# Shaping a nanobody surface for a DUF5615 domain

The target is a DUF5615 domain-containing protein from Bacteroidota.

Target sequence: MRFLVDECTGTSVADWLKNENHDVYSVFEQWRGASDDAILEKCHQENYILISSDKDFGEMVFRNQKVHSGIILLRCSPNNFAKRIEVLSKLLKNYSDKLENNFVVVSNENVRIVEVN

Starting nanobody, numbered sequentially from its first residue: QVQLQESGGGLVQAGGSLRLSCAASGRTSDLVLVGWFRQAPGKEREFVATISGIADYTYYTDSVKGRFTISRDNAKNTVYLQMNSLKPDDTAVYYCAATTKLLRKREKPESWSYWGQGTQVTVSS

Folding the sequences together gives this model.
């Protein structure tokens, strides 16, 4: 799958995804300082699923009603890398066919997949 | 399985205020958007305002911006529409609506999954 990992989510998530044989764009490594609008436009144009822990992307989705390629919003503890990877691994194993074009909120205990109508 | 019940409608003089309530029951944790529509006699149902259930985001149609405020009380599963500086043109049946999905066309009533019965608001000159 194709993922873009935003700057605040960090390189550890991006590196893990690369090791799982995904096509990964790391904003921290490749486009440091990119604005949220530019990130969303790149994800749309280049068919990346955005992985972010920044709630501002959720607000931008609701404001603009744009979830063109998909967004995964991580709402788990930002300081717990092992937990983030555990949550992502379960998400990709169990819900991979539901990630594209959807708004996904994932926390320690729950996955919420919000479809677009 | 979500039920919506509006209340708070009534007759008010122009320039006055009214607060509408939309109480939600059932599987309310799945709601993504709650909003208000209104329908004046002989007109189509039109979008008024919405509030997000999963982000702190509100959106208003232009004719009510600055006069109406949408808010929610999660403990009561209730969404409010505070209507200030009311005009005769605001006279309508106000409907609460909700959906479990993001909407490409939030202004279209057919995009919304759940509806209340409506509450009448009448603004006299």
């Amino acid at each position: 799958m194709r993922f873009l990992v935003d700057e605040c989510t960090g390189t550890s998530v991006a590196d893990w995804l690369k090791n799982e044989n995904h096509d990964v764009y790391s904003v921290f490594e490749q486009w440091r300082g990119a604005s949220d609008d530019a990130i969303l436009e790149k994800c749309h144009q280049e068919n990346y699923i955005l992985i972010s822990s920044d709630k501002d992307f959720g607000e931008m989705v609701f404001r603009n009603q744009k979830v063109h390629s998909g967004i995964i919003l991580l709402r788990c503890s930002p300081n717990n890398f092992a937990k983030r990877i555990e949550v992502l691994s379960k998400l990709l194993k169990n819900y991979s066919d539901k990630l594209e074009n959807n708004f996904v909120v994932v926390s320690n205990e729950n996955v919420r997949i919000v479809e677009v109508n | 399985q979500v039920q919506l019940q509006e209340s708070g409608g009534g007759l008010v003089q122009a320039g006055g205020s009214l607060r509408l309530s939309c109480a939600a029951s059932g599987r309310t944790s799945d709601l993504v958007l709650v909003g208000w529509f209104r329908q004046a006699p002989g007109k189509e149902r039109e979008f008024v305002a919405t509030i997000s259930g999963i982000a702190d985001y509100t959106y208003y149609t232009d004719s009510v911006k600055g006069r109406f405020t949408i808010s929610r009380d999660n403990a009561k599963n209730t969404v409010y529409l505070q209507m200030n500086s009311l005009k005769p043109d605001d006279t309508a049946v106000y409907y609460c609506a909700a959906t479990t999905k993001l909407l490409r066309k939030r202004e279209k009533p057919e995009s919304w999954s759940y509806w209340g019965q409506g509450t009448q608001v009448t603004v006299s000159s």

Nothing here was measured in a laboratory: the structures are computed, and each effect is called from a structure prediction model's own score for the interface.

## CDR2 over the F62 helix

The first candidate changes two CDR2 residues of the binder, S52L and Y57W. In the starting design, S52 packs against the target's F62, and Y57 against F62 and R63. Predicted binding is stronger, and both changes carry forward. L52 still rests on F62, while W57 spreads over K55, G58, E59, F62, L73 and F103. The larger aromatic surface of tryptophan probably helps, but the two changes were made together, so neither can be credited alone.

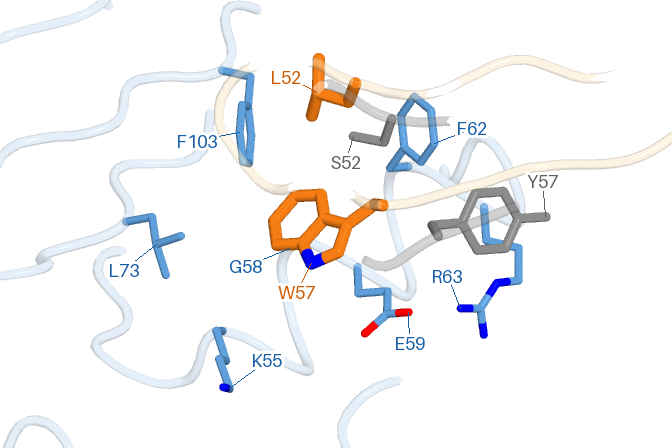
Y57W and S52L near target residues K55, G58, E59, F62, R63, L73 and F103, with the old side chains in gray, the new ones in orange and the target in blue. Only one of the repeated predictions is pictured each time, with dashes for its possible hydrogen bonds; the text follows the consensus of the predictions, so the two can differ.

The next candidate combines V34I in CDR1 with G53L and D56G in CDR2. None of the three original residues has a steady contact with the target. The model scores this candidate above the parent sequence, so all three changes are kept. Yet I34, L53 and G56 make no steady contact either. The contacts do not explain the gain, nor do they show which change matters.

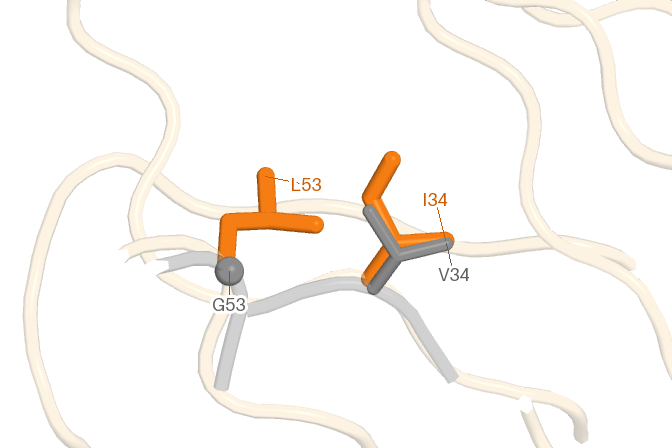
V34I and G53L, with no target residue close enough to be drawn.

## The CDR3 center and its CDR2 and CDR1 neighbors

L102F alters the middle of CDR3. L102 packs among the target's F62, F103, V114 and V116, and its backbone hydrogen-bonds with the backbones of E115 and N117. With phenylalanine there, computed binding drops sharply, and the parent sequence stands. The model settles on no trustworthy placement, so there are no new contacts to read. One plausible reason is size: the bulkier aromatic ring may not fit where leucine does.

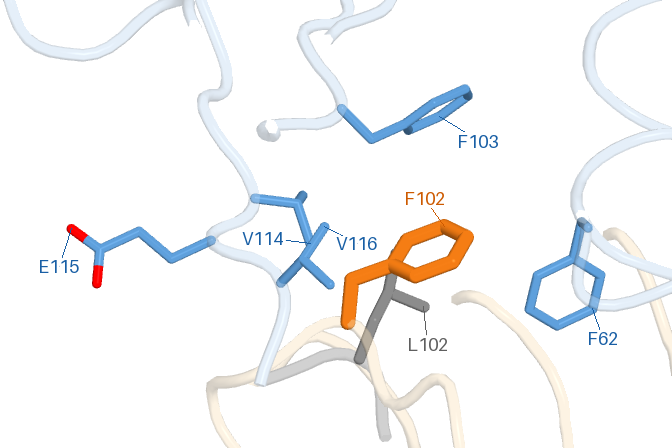
L102F near target residues F62, F103, V114, E115 and V116.

Another candidate joins W57N and T58Y in CDR2 to K101A in CDR3. In the parent, W57 covers G58, E59, F62 and F103 of the target, T58 makes a backbone hydrogen bond to R63, and K101 packs on E115 and N117 while forming a salt bridge with E115. This candidate is far less likely to bind, by the model, and is set aside. Its pose is too uncertain to interpret. Losing a broad aromatic surface and a positive charge facing E115 could both contribute, but the combination cannot separate them.

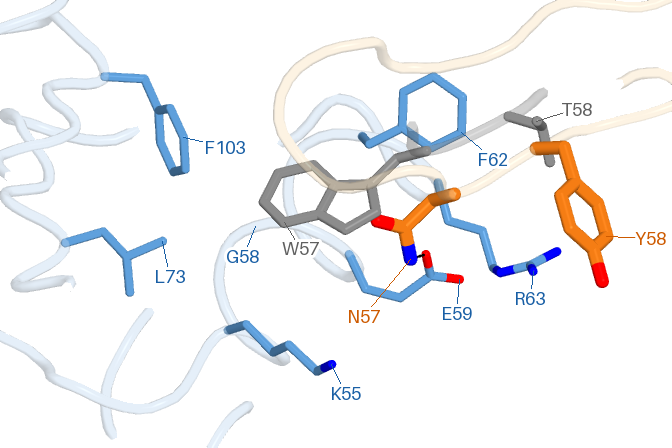
W57N and T58Y near target residues K55, G58, E59, F62, R63, L73 and F103.

L31P in CDR1 is then tried with T50Y and T58V in CDR2. L31 offers a backbone hydrogen bond to the target's R112, T50 only grazes F62, and T58 again bonds to R63 through its backbone. Predicted binding is much weaker, leaving the parent unchanged. No reliable arrangement emerges. Proline is rigid and may disturb a segment that works through its backbone, though the other two changes could be equally to blame.

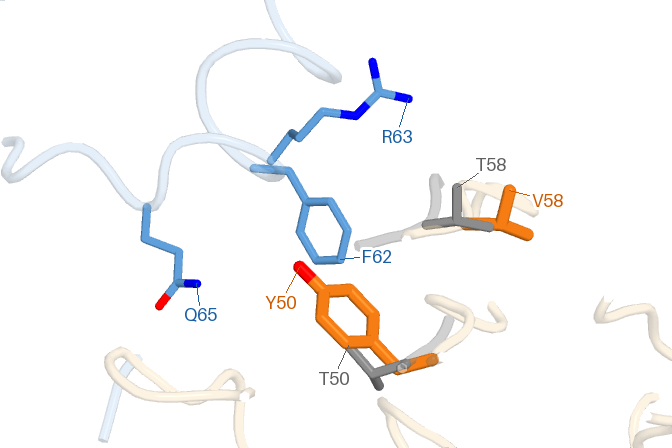
T58V and T50Y near target residues F62, R63 and Q65.

R104G returns to CDR3. The arginine packs on the target's V116 and pairs with N117, backbone to backbone. The candidate scores far below the parent, which is retained. G104 makes only slight contact with V116 and N117. Nearby, L102 loses its packing on F103 and V116, and L103 loses its backbone hydrogen bond to Q65; W57 does gain contact with L73. Glycine has no side chain to cover V116, which probably weakens this stretch of CDR3.

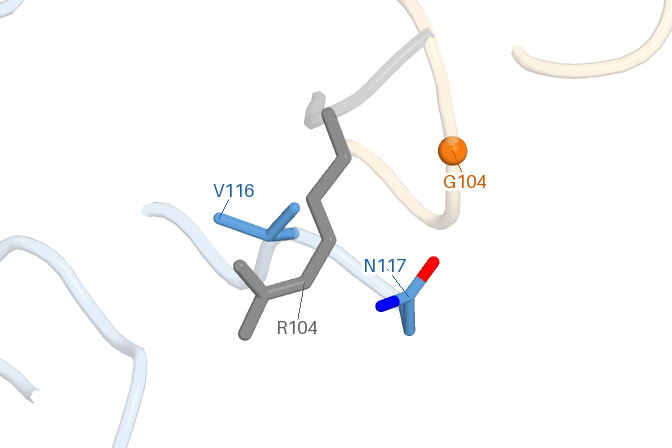
R104G near target residues V116 and N117, with the old binder laid onto the new pose.

## Position 52 against F62

L52A trims the CDR2 leucine that packs on the target's F62. Computed binding goes down, and L52 stays in the parent. Alanine still touches F62, so the contact is not lost outright; its smaller nonpolar surface likely covers the ring less well.

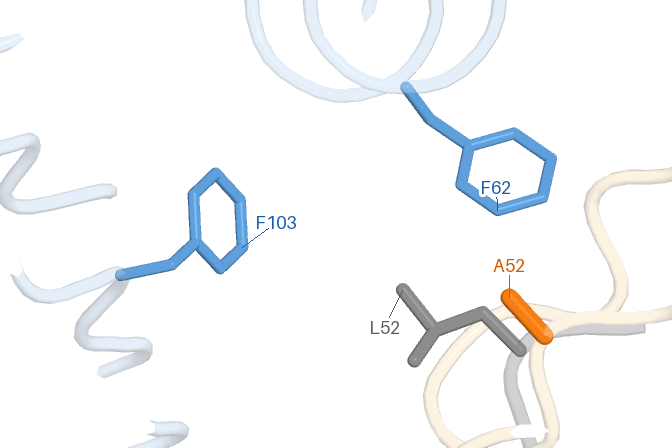
L52A near target residues F62 and F103.

L52G takes the same leucine, with the same packing on F62, down to no side chain at all. By the model, this candidate is much less likely to bind than the parent, which remains in place. No dependable pose is available for glycine. The result is consistent with a need for nonpolar bulk beside F62.

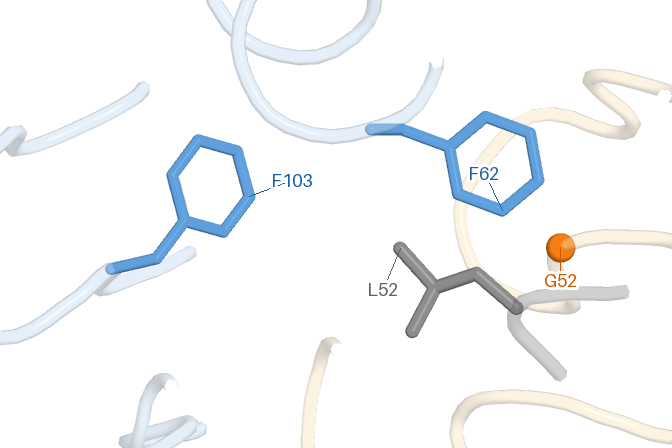
L52G near target residues F62 and F103.

## The Q65 end of CDR3

L103D and R106L are made together. L103 reaches the target's Q65 through a backbone hydrogen bond; R106 packs on Q65, and its side chain hydrogen-bonds to the backbones of F62 and R63. The outcome is a large predicted loss, so neither change is adopted. D103 merely brushes N117, and L106 keeps only the packing on Q65. Y59 gains contacts with F62 and Q65, but L31, V32 and I54 lose their respective contacts with R112, V114 and V105. Leucine cannot replace arginine's side-chain hydrogen bonds, a likely part of the loss, although L103D may also contribute.

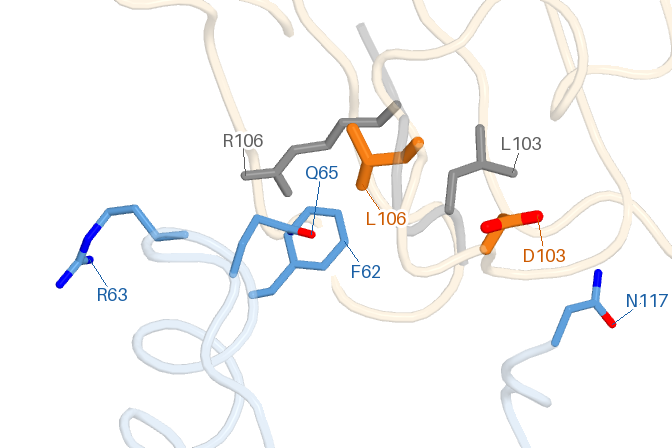
R106L and L103D near target residues F62, R63, Q65 and N117.

R106H tests that arginine by itself, starting from the same contacts with F62, R63 and Q65. Predicted binding is weaker, and the parent keeps R106. H106 packs on F62 and Q65 and gains a backbone hydrogen bond to Q65, but the side-chain bonds to the backbones of F62 and R63 are gone. Other new contacts form around it, while L103 gives up its bond to Q65. Histidine's shorter side chain probably serves this spot less well than arginine's.

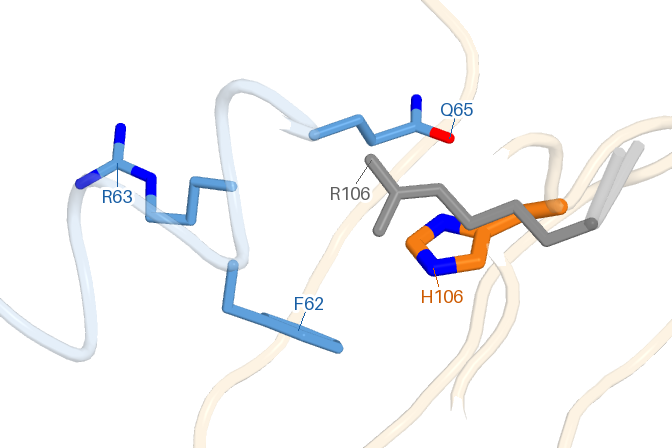
R106H near target residues F62, R63 and Q65.

## CDR2 between the helix and the strands

A55L enlarges a CDR2 residue that has no steady target contact in the parent. The model puts this candidate above the parent, and L55 carries forward. The new leucine packs on the target's F103, and R104 also gains contact with N117. Added nonpolar surface against an aromatic residue is a reasonable explanation.

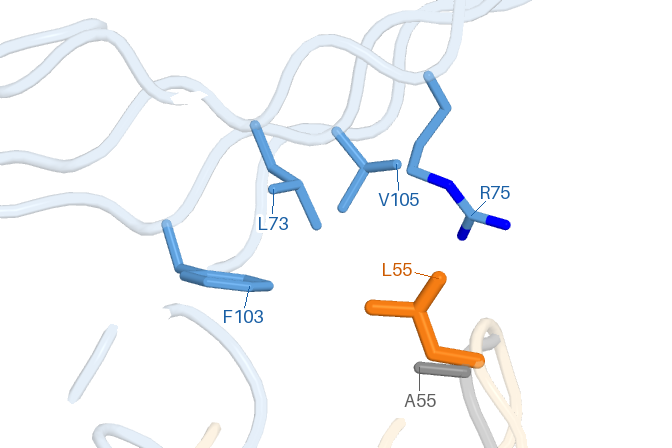
A55L near target residues L73, R75, F103 and V105.

L52R and I54E place two charged side chains in CDR2. L52 packs on F62, and I54 on V105 and R112. Computed binding falls steeply, and both changes are dropped. The model gives no confident placement. Charge is likely a poor match for nonpolar F62 and V105, even though R112 might have attracted a glutamate; the pair does not reveal which change costs more.

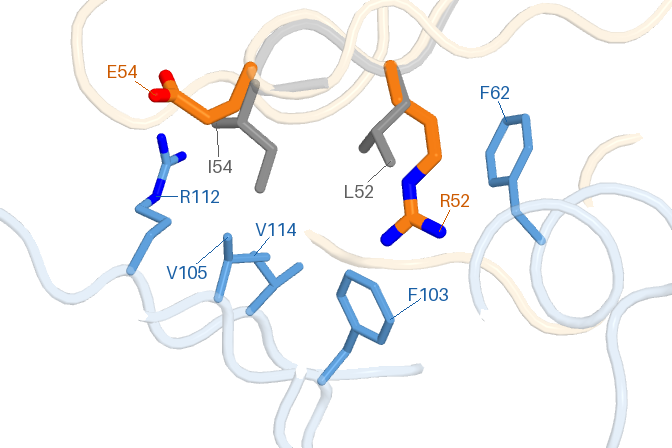
L52R and I54E near target residues F62, F103, V105, R112 and V114, with the variant laid onto the earlier design's pose.

Y59R replaces a CDR2 tyrosine that packs on the target's R63. Here the candidate scores far below the parent, so Y59 is kept. R59 actually gains a side-chain hydrogen bond to the backbone of R63 and packs on Q65. However, K101 loses packing on E115, and R106 loses its bond to R63. Setting another positive charge beside R63 may be unfavorable enough to outweigh the new bond.

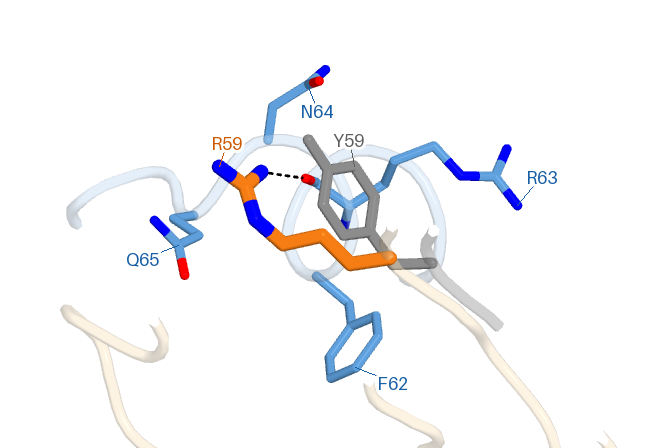
Y59R near target residues F62, R63, N64 and Q65.

L52S restores the starting design's serine where leucine packs on F62. Predicted binding is weaker than the parent's, and leucine remains. Serine still touches F62, and Y59 now does too, but L31 loses its bond to R112, I54 its packing on R112, and L55 its packing on F103. Serine is smaller and more polar, so it probably suits this nonpolar contact less well.

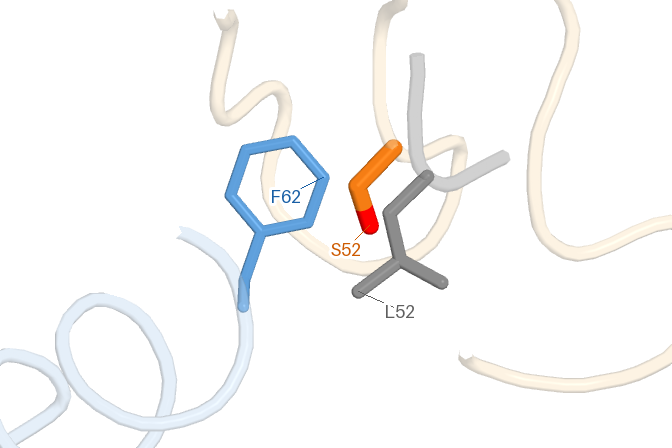
L52S near target residue F62.

L52M exchanges that leucine, still packed on F62, for another nonpolar residue. The candidate is more likely to bind, by the model, and M52 joins the parent sequence. Methionine packs on both F62 and F103, while L55 loses its contact with F103. A long, flexible, nonpolar side chain plausibly explains the wider reach.

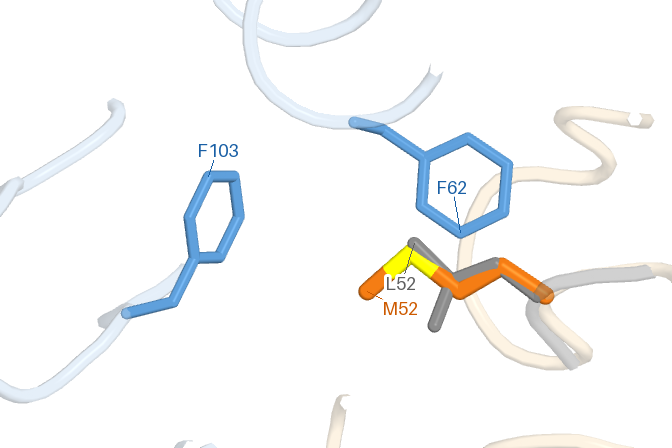
L52M near target residues F62 and F103.

## L102 among the strands

L102A shortens the CDR3 leucine that packs on F62, F103, V114 and V116 and pairs with the backbones of E115 and N117. Computed binding is much lower, and L102 is retained. A102 keeps the backbone pairing and the contact with V116, but not the packing on F62, F103 or V114. L55 regains F103, while W57 loses L73 and R104 loses N117. Alanine is probably too small to fill the space, so the backbone bonds alone do not seem to suffice.

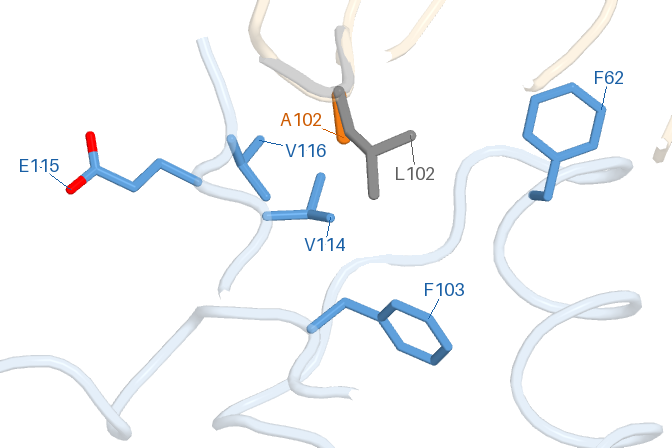
L102A near target residues F62, F103, V114, E115 and V116.

The best design overall is the parent with M52 in place, which also carries I34, L53, L55, G56 and W57. Its predicted binding is far stronger than the starting design's, and its interface is modelled with confidence.

Best design: QVQLQESGGGLVQAGGSLRLSCAASGRTSDLVLIGWFRQAPGKEREFVATIMLILGWTYYTDSVKGRFTISRDNAKNTVYLQMNSLKPDDTAVYYCAATTKLLRKREKPESWSYWGQGTQVTVSS

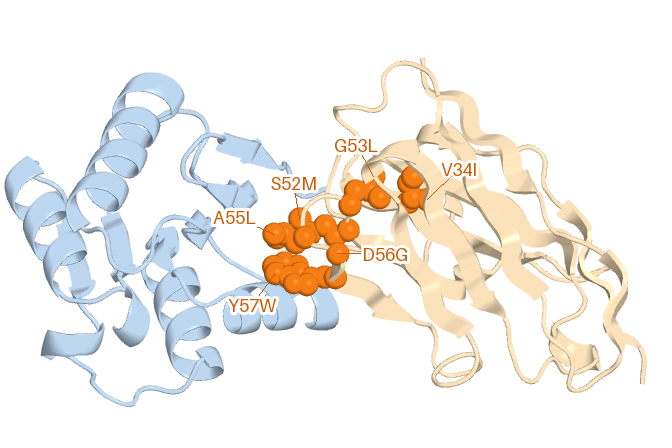
The whole complex, with the target in pale blue, the binder in pale orange and the side chains that differ from the start as orange spheres.

## What this target wants from a binder

The predictions favor a nonpolar center built around the target's F62 and F103. Binder position 52 wants a long, uncharged, nonpolar side chain: methionine does best, leucine next, while alanine, serine and glycine all fall short. Position 102 wants leucine itself, since both a larger ring and a smaller alanine cost heavily. Leucine at 55 adds useful nonpolar surface, and a broad aromatic at 57 looks favorable, though it was tested only alongside other changes.

Around that center, the predictions favor arginine at 106, whose side chain reaches the backbones of F62 and R63, and arginine at 104, which covers V116. Tyrosine at 59 is preferred to another positive charge near R63. K101 sits well opposite E115, but its own contribution was never isolated. The same doubt applies to the backbone contacts of L31 and T58.

What to avoid is small or charged residues against F62, glycine in the CDR3 stretch that pairs with the target, and trading away R106. The gain from I34, L53 and G56 is a reminder that visible contacts do not account for everything.